# Fitting an antibody to a BrnT family toxin

How does an antibody grip a surface where charged side chains sit among aromatic rings and hydrophobic groups? Covering nonpolar surface is usually rewarding, but taking a charge out of water is costly unless a partner awaits it. This site on a BrnT family toxin poses that problem across a polar helix and the strands beside it.

Target sequence: MKREILIEWDRKSSDHIYRHNISEKEVENVVNGRILIRNTSRKEEKLKEVIGESYERILFIVLKLYGNRYKVITARDATRAEKRLYMKRGK

Starting antibody Fv: VH: QVQLVQSGAEVKKPGASVKVSCKAFGYTFTGFGLHWVRQAPGQGLEWVGWINPKSGYTNYAQKFQGRVTMTRDTSISTAYMELSRLRSDDTAVYYCARESRTENGADIWGQGTMVTVSS VL: DIQMTQSPSSVSASVGDRVTIACRASESVYFLLNWYQQRPGKAPQLLIYAASGLQSGVPSRFSGSGSGTDFTLTINSLQPEDFATYYCQQYWDTPETFGGGTKLEIK

Here is the predicted structure of the unmutated complex.
Amino acid sequence: MKREILIEWDRKSSDHIYRHNISEKEVENVVNGRILIRNTSRKEEKLKEVIGESYERILFIVLKLYGNRYKVITARDATRAEKRLYMKRGK
Amino acid sequence: QVQLVQSGAEVKKPGASVKVSCKAFGYTFTGFGLHWVRQAPGQGLEWVGWINPKSGYTNYAQKFQGRVTMTRDTSISTAYMELSRLRSDDTAVYYCARESRTENGADIWGQGTMVTVSS
Amino acid sequence: DIQMTQSPSSVSASVGDRVTIACRASESVYFLLNWYQQRPGKAPQLLIYAASGLQSGVPSRFSGSGSGTDFTLTINSLQPEDFATYYCQQYWDTPETFGGGTKLEIK
Repeated sequence: MKREILIEWDRKSSDHIYRHNISEKEVENVVNGRILIRNTSRKEEKLKEVIGESYERILFIVLKLYGNRYKVITARDATRAEKRLYMKRGK
Repeated sequence: QVQLVQSGAEVKKPGASVKVSCKAFGYTFTGFGLHWVRQAPGQGLEWVGWINPKSGYTNYAQKFQGRVTMTRDTSISTAYMELSRLRSDDTAVYYCARESRTENGADIWGQGTMVTVSS
Repeated sequence: DIQMTQSPSSVSASVGDRVTIACRASESVYFLLNWYQQRPGKAPQLLIYAASGLQSGVPSRFSGSGSGTDFTLTINSLQPEDFATYYCQQYWDTPETFGGGTKLEIK
């Protein structure tokens, strides 16, 4: 796919994913694979919600664009409902 | 079934150390992060830090840096928090709490461990 | 550190009342805010996650709203079991600071 999501890692972003036992590699796998993109509330400036998969682990990731790179605001395992939505969209 | 069981109350003198344990039941211990939170008598909640039980990676609130050590023994599904150079204002109930995988909060809490520091 | 300010610090209310508790962060925490309930002598319990998500098993009379710096917990039709202390907590940055608490008392 031609969309490339470039992640800029910093201590805060890394700490956020480590709390859920998620590695930077897993996040990179998700954003470079097939993803479902959802918009968050308009009150959250330019946040993208991404649902995707790394080796059968389905993650929910919130990204914010800074220049030409994204920062991870938070990431976690997808809920049952989010997994169903991801599977339903099948693209 | 899913629960966190903490060690019993402790009475310590200033300058001593205390080590509180938190044993996990009913879930895969290494699959969830753990927080430590304390509450002085009549006061609010204060975040102490967290540990990733799989890796052992820790993050502490700055005010405890150098005095707190969080560890775990994965073979017995138990986390530990050790606080050294105790002073009277460390008197509090200390909680361990499991971070939810799919919600962004602590969904399971231990019963708390009262640590009393007095001369 | 991000400061979390709750108001009011205490409130007296009757069963059936609607109660609103405010939480303000010293800088934006996006939507990364939890609400906890603590009954006397008990460990805290998660009520609301991600500013507005209702934790499993929590009655629908509880709701959360807000983003950025200003957040609200609302309890509709107060019940006897709701008399407790309520805390907000941000989890955007470490330390994951709590608000000072709001004690909800029976009038």

All structures and binding outcomes here are predictions about the interface, with no experiment behind them. Antibody residues are marked HC (heavy chain) or LC (light chain), unmarked residues belong to the toxin, and numbering is sequential along each chain. Each round makes replacements in the parent sequence, the best design so far, and is judged against it.

## Round 1: HC N52→Q

In CDR-H2, HC N52 hydrogen-bonds to N21 and the backbone of Y18. What happens when its amide reaches a carbon further?

The design ranks higher and becomes the parent sequence. HC Q52 rests against R19, while the old hydrogen bonds disappear, as does the bond from the HC T30 backbone to N21. These contacts do not readily explain the gain.

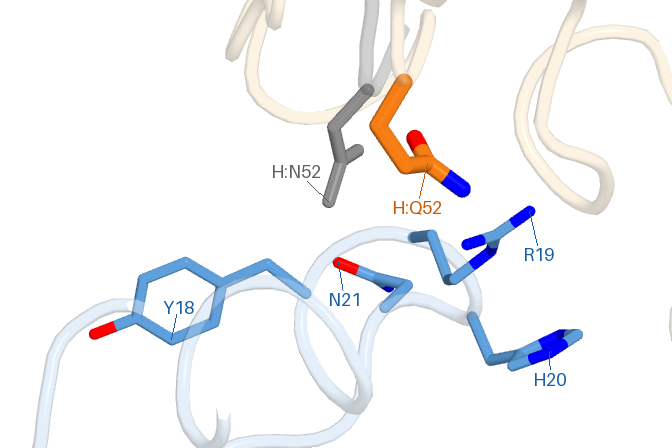
HC N52→Q near Y18, R19 and N21, with the old side chain gray, the new one orange and target residues blue. Here and below, any dashes link polar atoms that lie close in one sampled model; a bond that most other predictions lack is treated as absent in the text.

## Round 2: LC F31→I

LC F31, in CDR-L1, lies against L47 and V62 on the strands. Can another hydrophobic side chain do that job?

This variant is expected to be a far weaker binder and is dropped. LC I31 finds no lasting contact, although hydrogen bonds to N21 return elsewhere. The shorter, branched isoleucine probably cannot reach the patch that the ring covers.

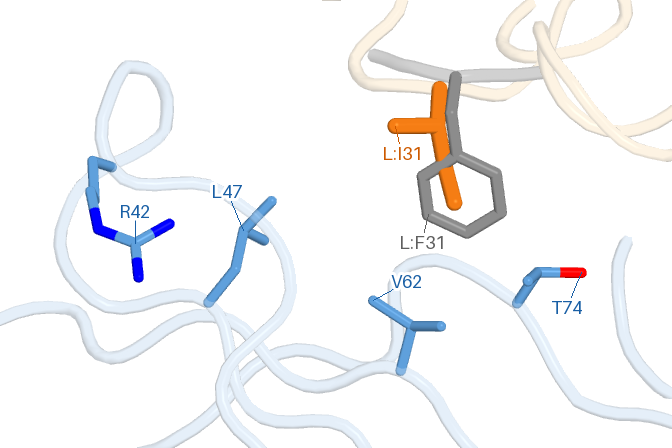
LC F31→I beside L47, V62 and T74.

## Round 3: HC E103→D + LC E96→R

HC E103 in CDR-H3 has no regular partner on the toxin, while LC E96 in CDR-L3 forms a salt bridge with R19. What comes of shortening the first and reversing the charge of the second?

The pair ranks far lower, so the parent sequence stays. HC D103 gains a salt bridge with R19 and hydrogen bonds to H20 and T74, but LC R96 puts a positive charge beside R19. Repulsion plausibly outweighs the gains, though neither replacement is tested alone.

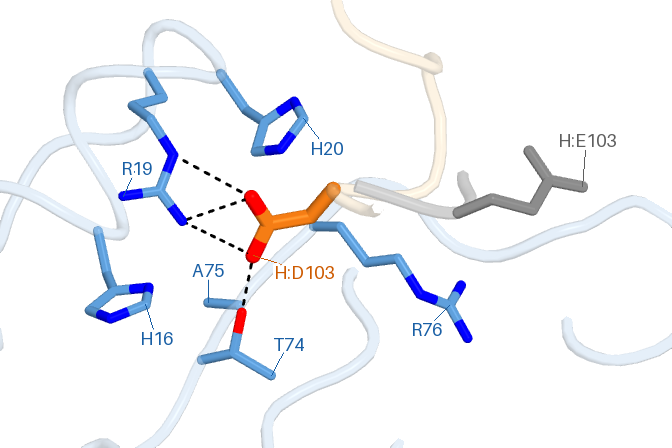
HC E103→D near R19, H20 and T74, with the old binder laid onto the new pose.

## Round 4: LC Y30→A

The ring of LC Y30 in CDR-L1 sits against E45, K64 and I73. How does a methyl group fare there?

The replacement is computed to be unfavorable and is set aside. LC A30 only grazes L47, and LC W92 loses its packing against H16. The tyrosine's broad coverage of the strands seems to matter.

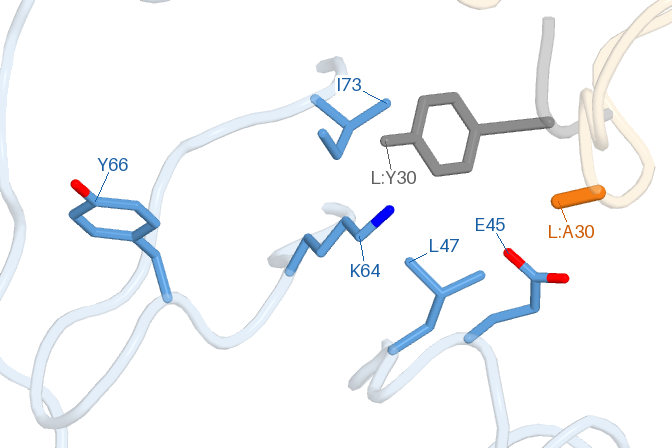
LC Y30→A among E45, L47, K64 and I73.

## Round 5: LC Y30→E + LC F31→M

LC Y30 touches the positively charged K64, and LC F31 covers L47 and V62. Would an acid and a flexible hydrophobic chain suit those neighbors?

The design ranks lower and is not kept. LC E30 does form a salt bridge with K64, but LC M31 settles on nothing. An ion pair may be too little compensation for the lost aromatic packing.

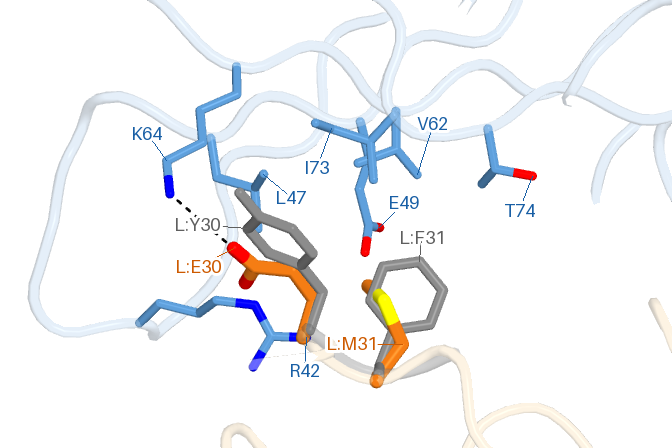
LC Y30→E + LC F31→M near L47, V62, K64 and I73.

## Round 6: LC Y91→R

In the parent sequence, LC Y91 of CDR-L3 lightly brushes H16 and R19. What does arginine do in its place?

The ranking is essentially unchanged, and tyrosine stays. LC R91 brings a like charge near R19, which loses its salt bridge with HC E99 and its hydrogen bond with HC H35. The contacts leave it unclear why this costs so little.

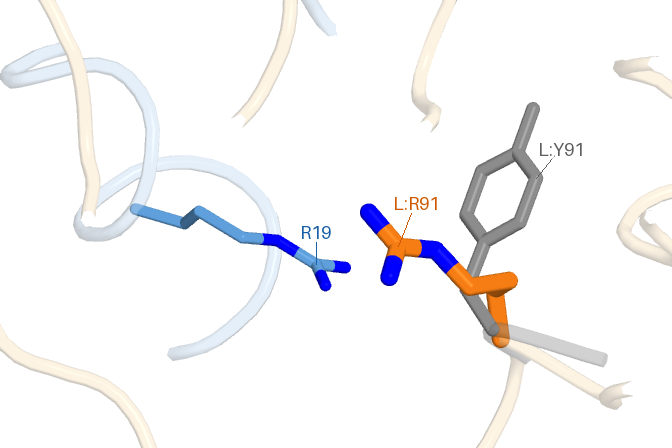
LC Y91→R next to R19.

## Round 7: LC D93→W

LC D93, also in CDR-L3, lies along K12 and pairs with its charge. Is a large ring a fair trade for the acid?

A weaker binder is expected, so aspartate remains. LC W93 still touches K12 but cannot form the salt bridge, and neighboring LC W92 no longer packs against H16. Either loss could contribute.

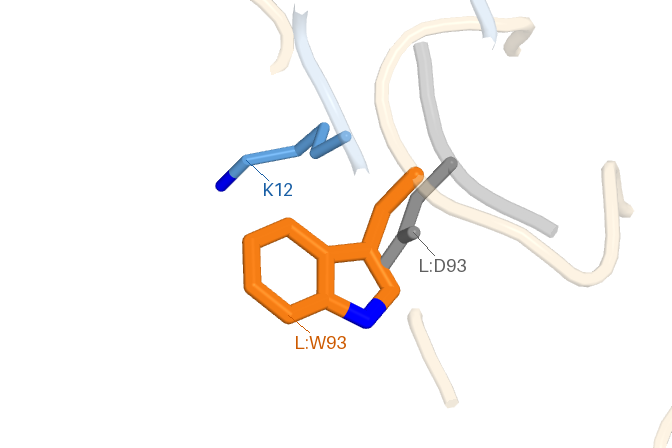
LC D93→W next to K12.

## Round 8: HC Y57→Q + LC W92→L

HC Y57 in CDR-H2 hydrogen-bonds to D15 and leans on Y18. LC W92 contacts K12, H16 and I73, with a backbone hydrogen bond to H16. What follows when both aromatic side chains go?

The change is computed to be about neutral and is not carried forward. HC Q57 reproduces the tyrosine's contacts, and LC L92 keeps the backbone bond while giving up the packing. Preserving those hydrogen bonds may be enough to hold level.

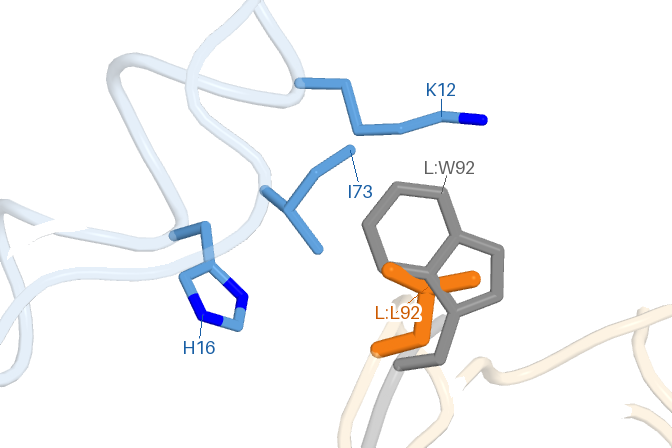
LC W92→L near K12, H16 and I73.

## Round 9: LC Y30→A + LC D93→E

LC Y30 covers E45, K64 and I73, and LC D93 pairs with K12. How does trimming the ring work alongside a longer acid?

The combination ranks lower than the parent sequence and is discarded. LC E93 preserves the salt bridge, while LC A30 scarcely reaches L47. Since alanine alone is also unfavorable, the missing ring is the likely cause.

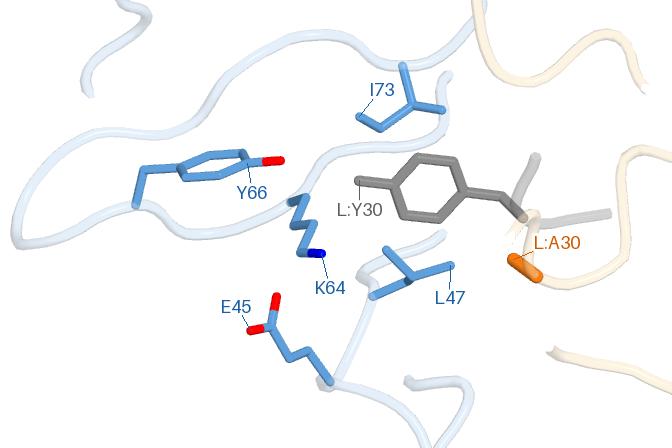
LC Y30→A with L47, K64 and I73 nearby.

## Round 10: HC Q52→L + HC R101→K

HC Q52 rests on R19, and HC R101 in CDR-H3 forms a salt bridge with D77. Can leucine and lysine stand in for them?

Together they are computed to be unfavorable, and neither is kept. HC L52 contacts N21 instead, and HC K101 only skims H20, R76 and D77. Lysine may fit D77 less well than arginine's broad guanidinium does, but the two effects cannot be separated.

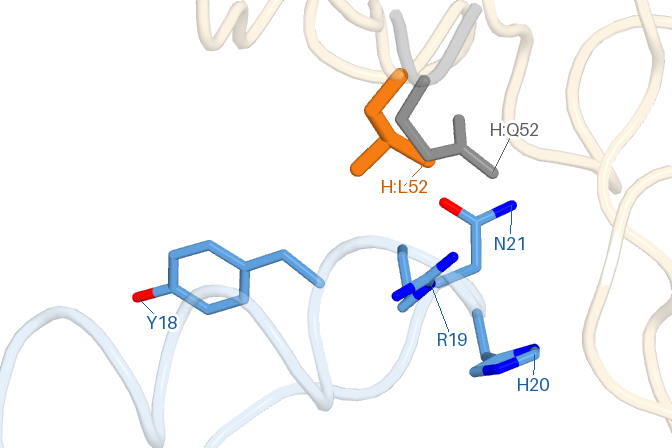
HC Q52→L near Y18, R19 and N21.

## Round 11: HC E99→D + HC R101→W

Within CDR-H3, HC E99 pairs with R19 and touches H20, while HC R101 pairs with D77. What do a shorter acid and a bulky ring bring?

The result is expected to be a much weaker binder, leaving the parent sequence in place. HC D99 holds R19 but loses H20. HC W101 lies against D77 without balancing its charge, and HC T102 loses contact with that residue. Covering an unpaired acid may account for part of the penalty.

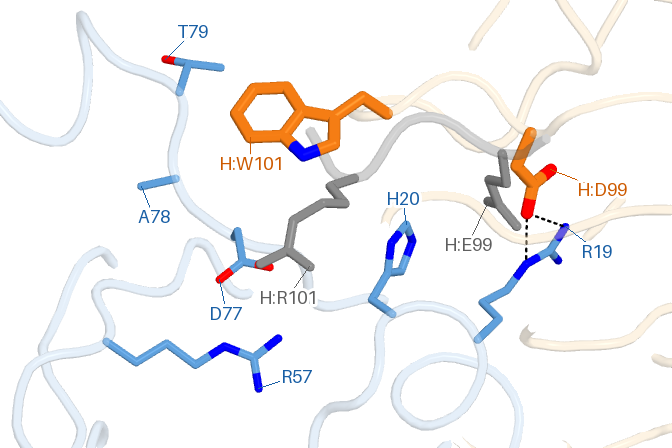
HC E99→D + HC R101→W near R19, H20 and D77.

## Round 12: LC L32→D + LC D93→F

LC L32 in CDR-L1 nestles against T74, and LC D93 bridges to K12. What if the first becomes acidic and the second hydrophobic?

The design ranks far lower and is dropped. LC D32 makes only glancing contact with H16, I73 and T74, LC F93 touches K12 without a salt bridge, and LC Y30 slips off I73. A charge beside nonpolar strand surface probably compounds the loss of the ion pair.

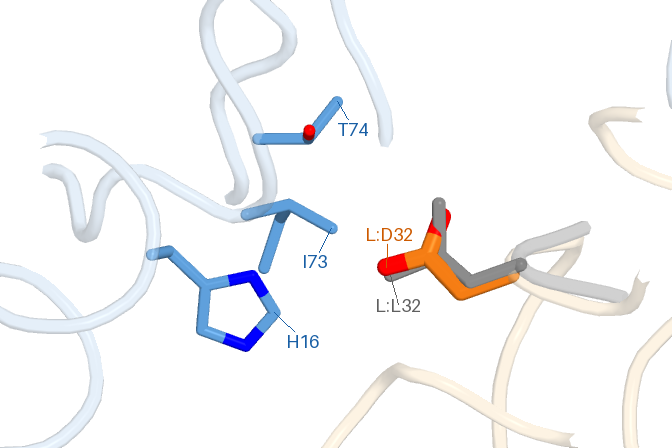
LC L32→D facing H16, I73 and T74.

## Round 13: HC E99→V + LC W92→F

HC E99 forms a salt bridge with R19 and touches H20, and LC W92 spans K12, H16 and I73. How do valine and a smaller ring compare?

The pair is computed to be favorable, and both enter the parent sequence. HC V99 just brushes R19 and H20, while LC F92 keeps the K12 packing and the backbone bond to H16. No new contact explains the gain. With LC E96 already serving R19, another acid may not repay its removal from water, though the benefit could equally come from LC F92.

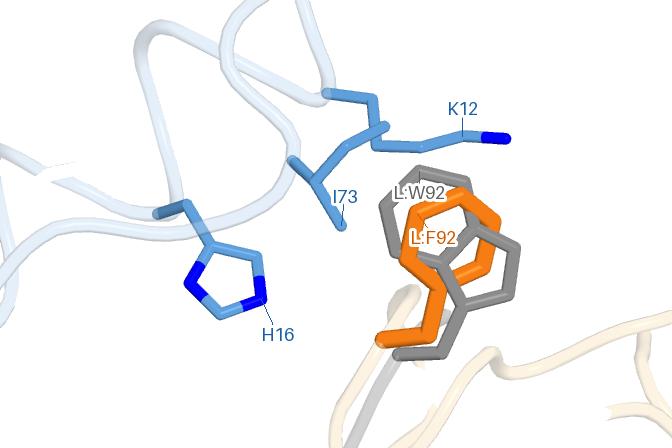
LC W92→F beside K12, H16 and I73.

## Round 14: HC G33→S + HC S55→D

HC G33 in CDR-H1 hardly touches R19, and HC S55 in CDR-H2 hardly touches N21. What happens with larger polar residues at both?

A stronger binder is expected, and this becomes the parent sequence. HC S33 hydrogen-bonds to the R19 backbone, and HC D55 packs against Y18 and hydrogen-bonds to it. HC Q52 also engages Y18, although HC W50 and HC N59 release D15. The new polar network around the helix probably explains the pair's gain.

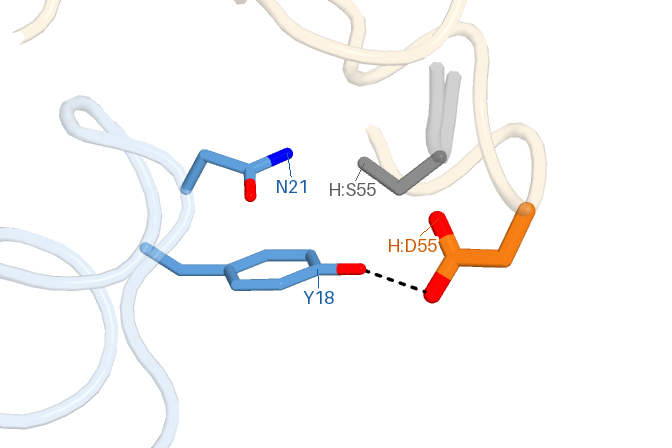
HC S55→D near Y18 and N21.

## Round 15: HC F32→L + HC D55→Q

HC F32 in CDR-H1 grazes N21, and HC D55 now holds Y18. Where do leucine and a neutral amide take the design?

It ranks lower, and neither replacement is kept. HC L32 still grazes N21, but HC Q55 has no stable contact, and HC Q52 lets go of Y18. Added contacts with N21 elsewhere apparently fail to make up for the looser hold on Y18.

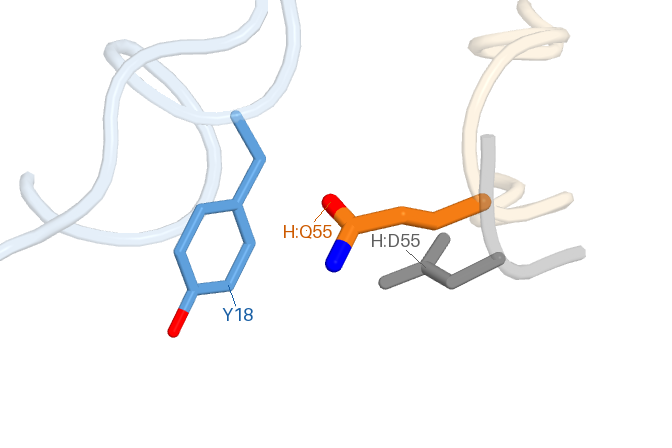
HC D55→Q next to Y18.

## The resulting design and what the toxin wants

The best design comes from round 14 and carries HC G33→S + HC N52→Q + HC S55→D + HC E99→V + LC W92→F. It ranks far higher than the start, and its interface is predicted with confidence.

Final sequence: VH: QVQLVQSGAEVKKPGASVKVSCKAFGYTFTGFSLHWVRQAPGQGLEWVGWIQPKDGYTNYAQKFQGRVTMTRDTSISTAYMELSRLRSDDTAVYYCARVSRTENGADIWGQGTMVTVSS VL: DIQMTQSPSSVSASVGDRVTIACRASESVYFLLNWYQQRPGKAPQLLIYAASGLQSGVPSRFSGSGSGTDFTLTINSLQPEDFATYYCQQYFDTPETFGGGTKLEIK

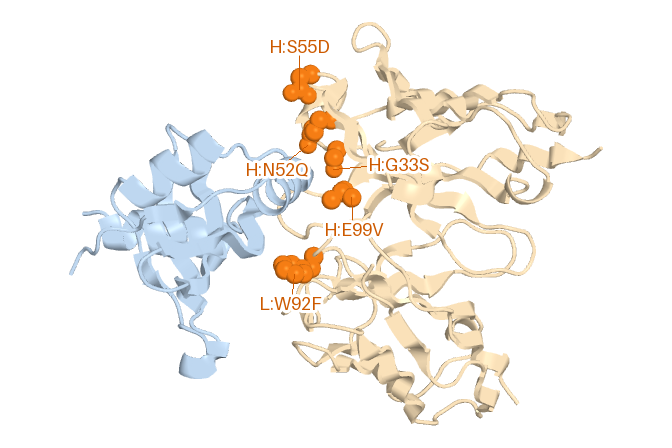
The whole final complex, with the toxin pale blue, the antibody pale orange and side chains that differ from the start as orange spheres.

Along the helix, the predictions favor hydrogen bonds supported by packing. Polar HC S33, HC Q52, HC D55 and HC N104 engage the stretch from Y18 to N21, and HC W50 covers Y18 and R19. R19 has an acidic partner in LC E96, with nonpolar HC V99 alongside. HC Y57, LC Y91 and LC F92 occupy positions that appear more tolerant of change.

On the strands, the predictions favor aromatic rings at LC Y30 and LC F31, and probably a hydrophobic side chain at LC L32. They also lean toward arginine at HC R101, opposite D77, and an acid at LC D93, near K12, although the final model shows only packing there.

They disfavor shrinking the CDR-L1 rings or putting an aromatic residue in place of LC D93. On the less certain evidence of paired replacements, they also discourage reversing the charge of LC E96, making LC L32 acidic and giving up the contacts with Y18.